The target was elongation factor 1-beta from Methanothrix, or possibly one domain of it: MGDAAVRMKVMPESTDVDLEKLAEDIRKAVPSFARMHAIEQKPIAFGLKALIVVTIMDDKGGRSPDEIEEAVRKLPGVESVEVEEVGLI

The starting binder was a nanobody of 118 residues: QVQLVESGGGLVRPGGSLRLSCAASGSEFYLYILGWYRQAPGKQRELVARINIIDRTDYADSVKGRFTISRDNAKNAVYLQMNSLKPEDTAVYYCNAIRVFRRDENYWGQGTQVTVSS

Backbone model:
Amino acid sequence: MGDAAVRMKVMPESTDVDLEKLAEDIRKAVPSFARMHAIEQKPIAFGLKALIVVTIMDDKGGRSPDEIEEAVRKLPGVESVEVEEVGLI
Amino acid sequence: QVQLVESGGGLVRPGGSLRLSCAASGSEFYLYILGWYRQAPGKQRELVARINIIDRTDYADSVKGRFTISRDNAKNAVYLQMNSLKPEDTAVYYCNAIRVFRRDENYWGQGTQVTVSS
């Protein structure tokens, strides 16, 4: 049974978004079929930073990374969410 | 990019113990599958122990019950505790890291010599 890592880039709406608060909201929003592995801040430009979110899920459990993406996209302060990579661990 | 530096090798008597350390430099250590390999003279490099990003481990049959791999993401380090050492364990031990999202990003240390002899 293999697990997969899912890497997502989360762009905040503006430089005014509190990234530590957003990170905590993301941790709470991850669906129960997945688990939080890490969140890191990545500078983009002009003081704007993205959050790089990595979660772990069962690659054969019938669930999709899209469900994680949608849960995070609904959070206040999120401009966009993009699944960048999926890899077997 | 990850650079790996092993330490802790040396000469030990049969039945003794050693702890190997591998210090990693670079970013995103928590995304690497880590391993220890060994190579004795005239033999192919073989897997000894591997630990994935969620701490699941795998061991060569010849070392099960004697060796323990562990990782410390806060210190960017992977360890191999080697107990009940035998002359057959004599080899150069190499630290290895593979990025979970790009398996062709495969990094090796320079190796540390372990010699088990009376």
């Amino acid at each position: 049974m293999g697990d997969a890592a899912v890497r997502m880039k989360v762009m905040p709406e503006s430089t005014d978004v509190d990234l530590e608060k957003l990170a905590e909201d993301i941790r709470k929003a991850v669906p129960s079929f997945a688990r939080m592995h890490a969140i890191e801040q990545k500078p983009i430009a002009f003081g704007l930073k993205a959050l790089i979110v990595v979660t772990i899920m069962d690659d054969k459990g019938g669930r999709s990374p899209d469900e994680i993406e949608e849960a995070v996209r609904k959070l206040p302060g999120v401009e966009s969410v993009e699944v960048e990579e999926v890899g077997l661990i | 990019q990850v650079q790996l530096v092993e330490s802790g090798g040396g000469l030990v008597r049969p039945g003794g113990s050693l702890r190997l350390s591998c210090a990693a430099s670079g970013s995103e250590f928590y995304l690497y599958i880590l391993g220890w390999y060994r190579q004795a003279p005239g033999k192919q490099r073989e897997l000894v122990a591997r630990i994935n990003i969620i701490d699941r481990t795998d061991y060569a049959d010849s070392v099960k019950g004697r060796f323990t791999i562990s990782r410390d993401n806060a210190k960017n380090a992977v360890y191999l505790q080697m107990n009940s050492l035998k002359p057959e364990d004599t080899a150069v031990y190499y630290c290895n890291a593979i990025r979970v999202f790009r398996r062709d990003e495969n990094y090796w240390g320079q190796g540390t010599q372990v010699t088990v002899s009376s």

The site lay mostly on the target's strands. It offered hydrophobic side chains at A5, V54 and I56, and at I89 in the tail, with H37 and the charged D3, R7, R35 and E85 among them. All three of the nanobody's binding loops, the CDRs, reached it. We number each chain sequentially, without an antibody scheme. Every structure and outcome here came from a prediction model, so effects on binding are plausible guesses that nobody measured.

We began with I54L, in CDR2, where the isoleucine rested against the target's I56 and I89. The result was a predicted loss, and the model could no longer place the binder with confidence. Leucine is as large and as oily as isoleucine but branches farther from the backbone, so shape probably mattered here. The starting sequence remained our working design, the one each new design was built on and compared with.

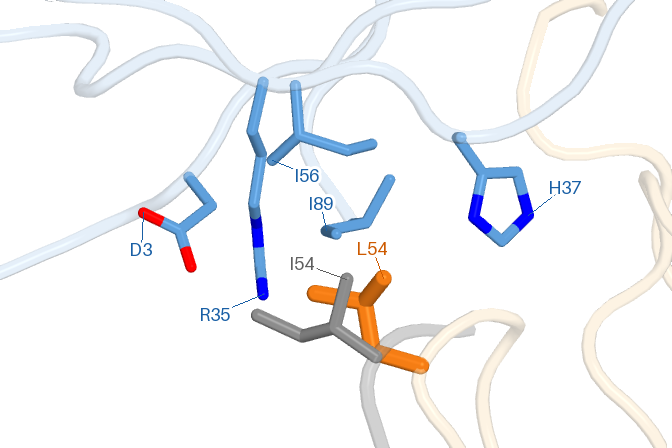
I54L near the target's I56 and I89, with the old side chain in gray, the new one in orange and target residues in blue. Throughout, dashed lines are the polar contacts of just the one model drawn; only those that persist from model to model count as bonds in the text.

The second design combined Y30D in CDR1 with V100A in CDR3. The tyrosine had lain against the target's A38 and E40, and the valine against I89. Together they gave a predicted loss, with no dependable pose. Aspartate may have been repelled by E40, or alanine may have been too short to cover I89, but the pairing left us unable to say which.

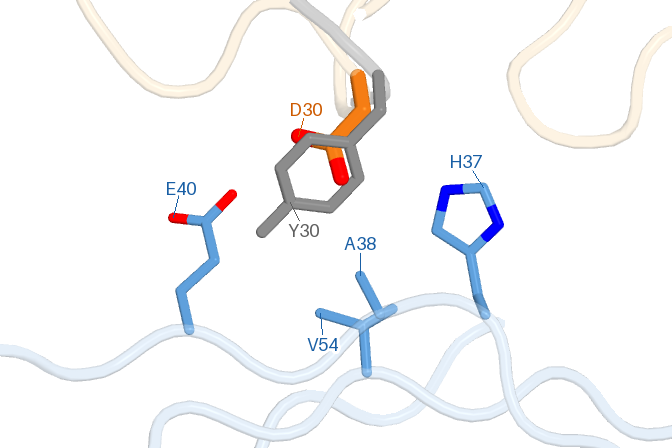
Y30D with the target's H37, A38, E40 and V54.

Next came N52A, at a CDR2 asparagine that only grazed the target's I89. This was a predicted loss, and the binder's position became uncertain. So faint a contact hardly explained it. Perhaps the asparagine's amide helped hold the loop in shape.

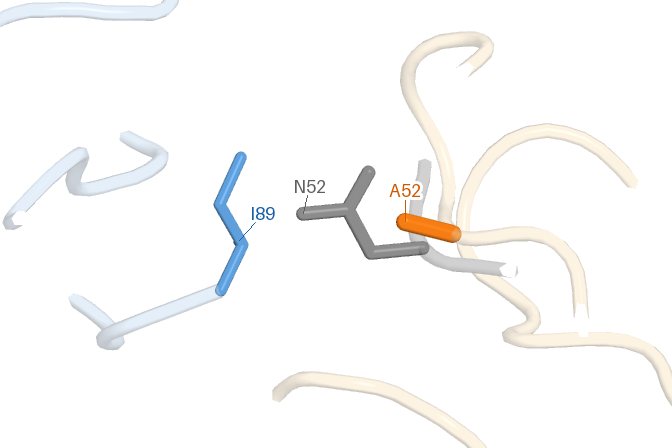
N52A beside the target's I89.

E28R reversed a charge in CDR1, where the glutamate formed a salt bridge with the target's R7. The prediction was essentially unchanged, and we kept the glutamate. The new arginine sat near R7, positive against positive, and the binder's R99 lost its salt bridge to the target's E85. Meanwhile the binder's Y30 gained a hydrogen bond to E40, its I33 met I89, and its I54 met D3. These may have offset the cost, or the original bridge may have been worth little.

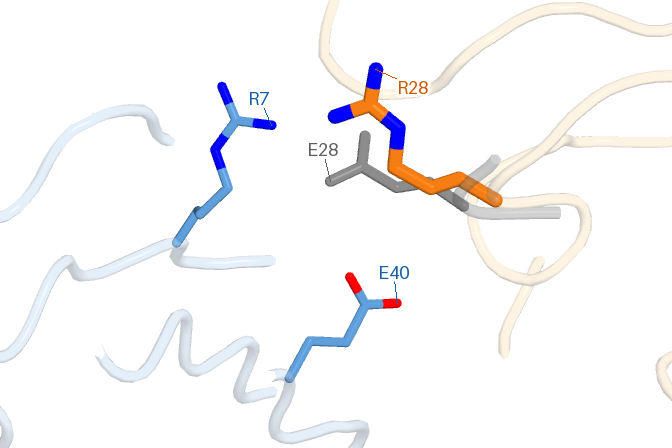
E28R with the target's R7 and E40.

Also in CDR1, L31F put an aromatic ring in place of a leucine that leaned on the target's V54. A predicted loss followed, without a reliable model of the complex. The ring was plausibly too bulky for the space over that valine.

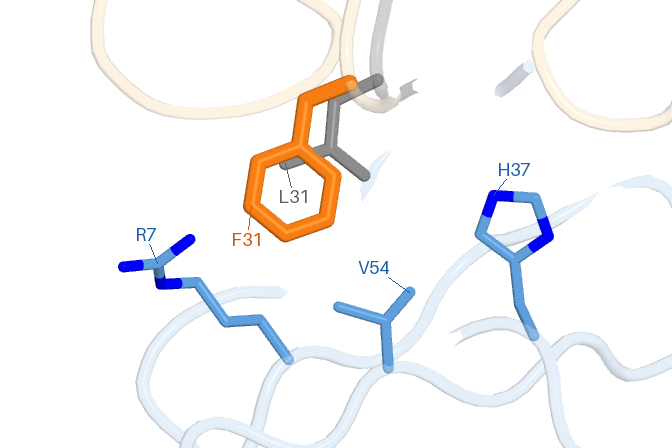
L31F among the target's R7, H37 and V54.

We then paired E28Q with F101L. The glutamate had bridged to the target's R7, while the CDR3 phenylalanine spread across its A5, R7, E85, V86 and G87. The pair came out as a predicted loss, with no convincing placement. Since reversing the charge at position 28 had been tolerated, suspicion fell on the missing ring, though this design could not separate the two.

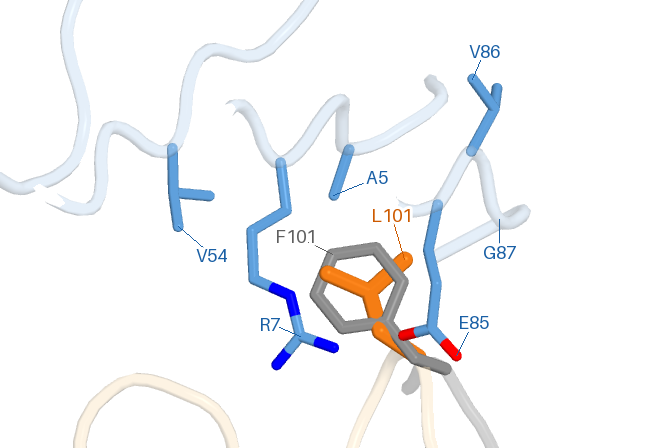
F101L over the target's A5, R7, V54, E85, V86 and G87.

Another design joined I53F and R103K. The CDR2 isoleucine touched the target's H37 and I89, and the CDR3 arginine hydrogen-bonded to the backbone of its L88. Here we saw a predicted loss, and the model settled on no clear pose. Phenylalanine could have crowded its neighbors, and lysine could have missed the bond made by arginine's longer side chain.

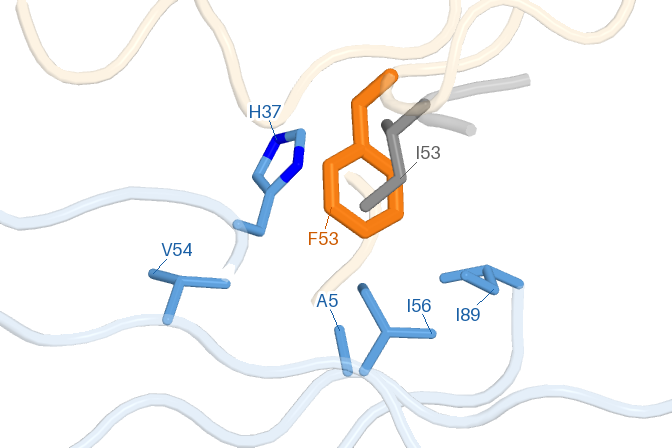
I53F with the target's A5, H37, V54, I56 and I89.

N52W placed the largest side chain where the binder's asparagine had just brushed the target's I89. It produced a predicted loss and left the docking unresolved. Neither shrinking nor enlarging this residue had helped, which suggested that something particular to asparagine suited the loop.

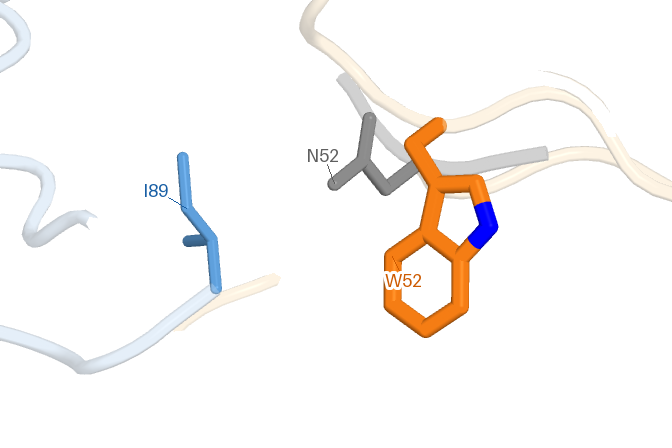
N52W next to the target's I89.

With Y30N, we exchanged the CDR1 tyrosine lying on the target's A38 and E40 for a small, neutral amide. That brought a predicted gain, and it became the working design. N30 made a backbone hydrogen bond with the target's H37, and the binder's V100 now reached G87. Shedding the ring may have let the loop settle closer to the strand. Unlike the aspartate tried earlier, asparagine also brought no negative charge toward E40.

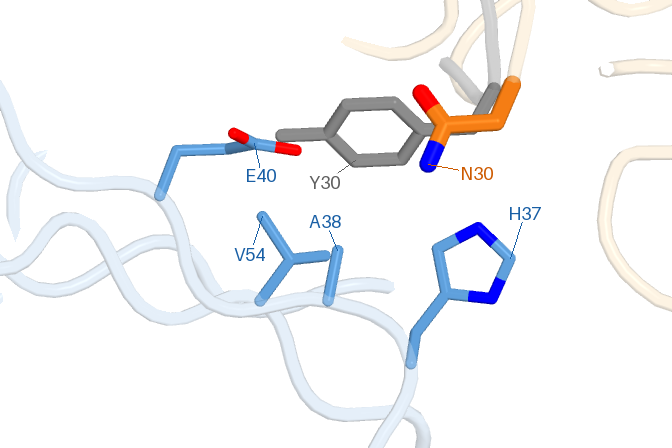
Y30N with the target's H37, A38, E40 and V54.

On that background we tried F101L alone. The binder's phenylalanine now covered the target's A5, R7, V54, E85, V86 and G87. The predicted loss was large, and no trustworthy pose survived. This time the cost belonged to that one replacement. A broad, flat ring can lie across small residues and exposed backbone, and leucine apparently could not span the same surface.

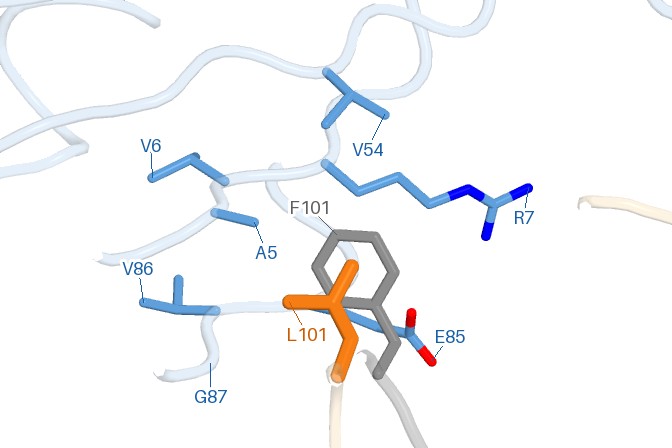
F101L against the target's A5, V6, R7, V54, E85, V86 and G87.

R99Y and D104S went into CDR3 together. The arginine sat close to the target's R7, a like charge, and the aspartate had no lasting contact with the target. The outcome was a large predicted gain, and both were carried forward. Y99 hydrogen-bonded to R7, while S104 stayed clear of the target. Along the loop, the binder's V100 traded G87 for A5, its F101 added V6, and its R102 formed a salt bridge with E85. Turning a repulsion into a hydrogen bond was an appealing explanation, but the serine could have helped by reshaping the loop, and neither was tested alone.

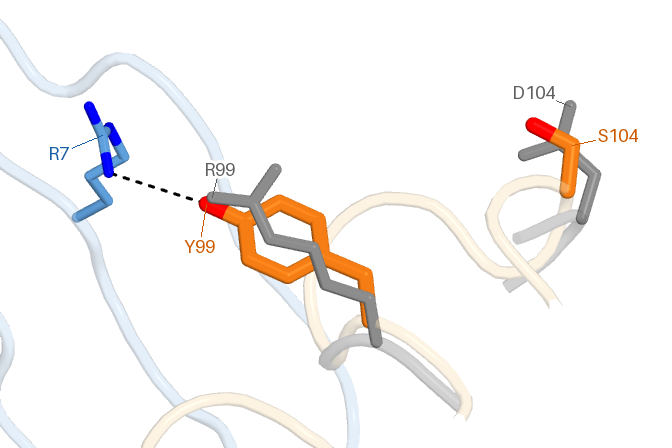
R99Y and D104S, with the target's R7.

N52T put threonine at the CDR2 position whose asparagine lightly touched the target's I89. It registered as a predicted loss. The threonine did pack against I89, and the binder's I54 picked up D3, but its I53 lost touch with the target's I56. As with alanine and tryptophan, removing the asparagine may have disturbed the loop, and a closer local contact did not make up for it.

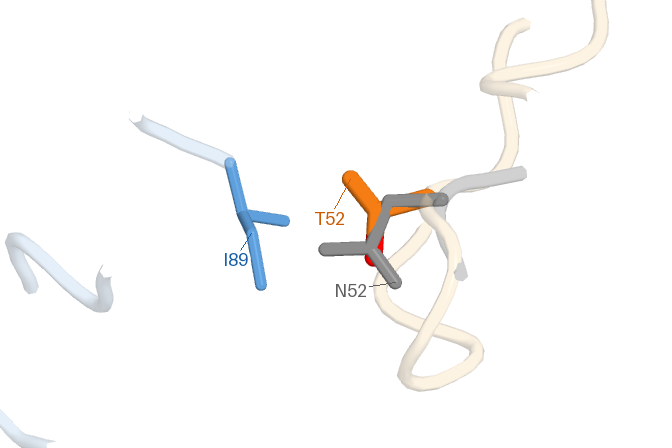
N52T beside the target's I89.

Then came I53R, at the CDR2 isoleucine that by now nestled against the target's H37, I56 and I89. We got a large predicted loss, with no credible arrangement of the two chains. Arginine would have pushed a long, charged side chain into a mostly hydrophobic spot, probably giving up water without finding a partner.

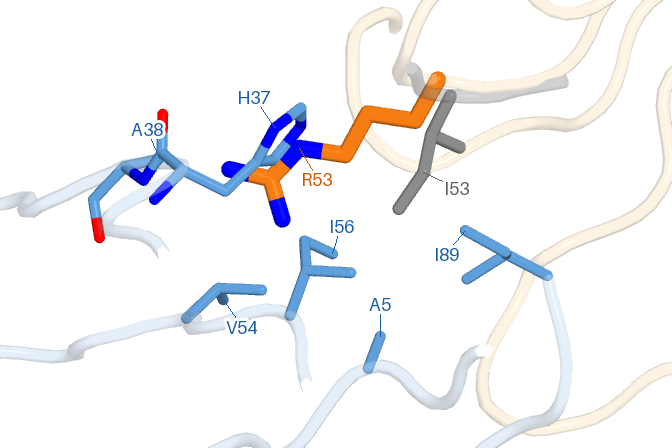
I53R laid onto the earlier design's pose, with the target's A5, H37, A38, V54, I56 and I89.

I53L changed the same isoleucine, on the target's H37, I56 and I89, to its isomer. A predicted gain made this the new working design. Leucine kept those partners, while the binder's V100 regained G87 and its R102 moved near the target's R7, a like charge. The contacts did not clearly explain the gain. Leucine's branching may simply have fitted better, at a position that seemed to prefer a medium, aliphatic side chain.

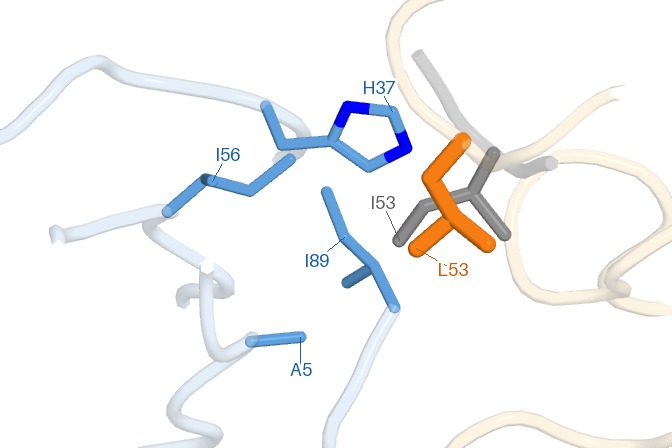
I53L with the target's A5, H37, I56 and I89.

In CDR1 we combined L31R and I33V, whose original side chains rested on the target's V54 and I89, respectively. They led to a large predicted loss. R31 still touched V54 and formed a salt bridge with the target's E40, but it also approached R7, and the shorter V33 scarcely reached I89. The binder's V100 came off A5 and G87, and its R102 moved away from R7. Added positive charge and weakened packing were both plausible causes, and the new salt bridge did not outweigh the damage.

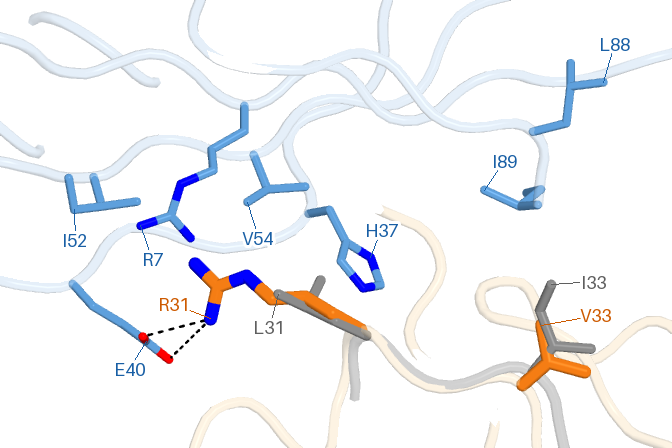
L31R and I33V with the target's R7, H37, E40, I52, V54, L88 and I89.

V100L lengthened the CDR3 valine that sat against the target's A5, G87 and I89. The model returned a large predicted loss. Leucine kept only I89, while the binder's I33 and N52 both lost that same residue and its F101 lost V6. The extra bulk seemed to prop the interface open, disturbing all three loops.

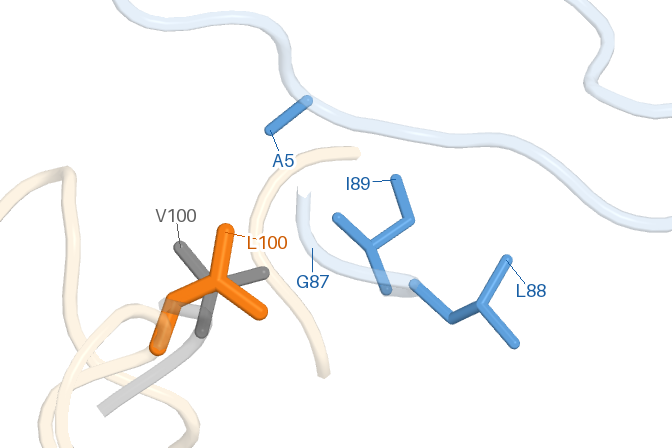
V100L with the target's A5, G87, L88 and I89.

The best design overall carried Y30N, I53L, R99Y and D104S. It showed a large predicted gain over the start, with a confidently modelled interface: QVQLVESGGGLVRPGGSLRLSCAASGSEFNLYILGWYRQAPGKQRELVARINLIDRTDYADSVKGRFTISRDNAKNAVYLQMNSLKPEDTAVYYCNAIYVFRRSENYWGQGTQVTVSS

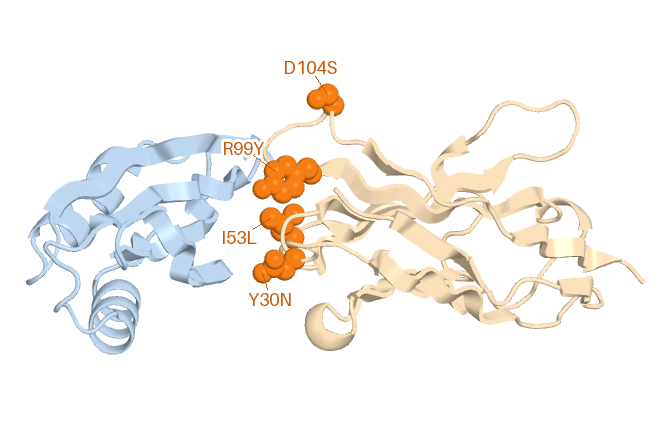
The final complex, with the target in pale blue, the binder in pale orange and the side chains that differ from the start as orange spheres.

So what did this target want from a binder? The predictions favored a closely fitted hydrophobic core. That meant an aromatic ring at binder position 101, over the target's A5 to R7, V54, E85 and V86, and a compact valine at 100. It also meant leucine at 31 on the target's V54, and leucine at 53 with isoleucine at 54 on its I56 and I89. The binder's I33 helped enclose I89, and asparagine at 52 did better than everything tried in its place.

Around that core, the predictions favored a small neutral residue at 30, bonding to the target's H37, and tyrosine at 99 facing R7, with the caveat that it arrived alongside serine at 104. The binder's R56 and R102 paired with the target's D3 and E85, and its R103 held the backbone of L88, though none was tested alone. The charge at 28 seemed to matter little. The things to avoid, by these predictions, were extra bulk at 31 or 100, a positive charge at 53, giving up the ring at 101, and assuming that similar hydrophobic side chains were interchangeable.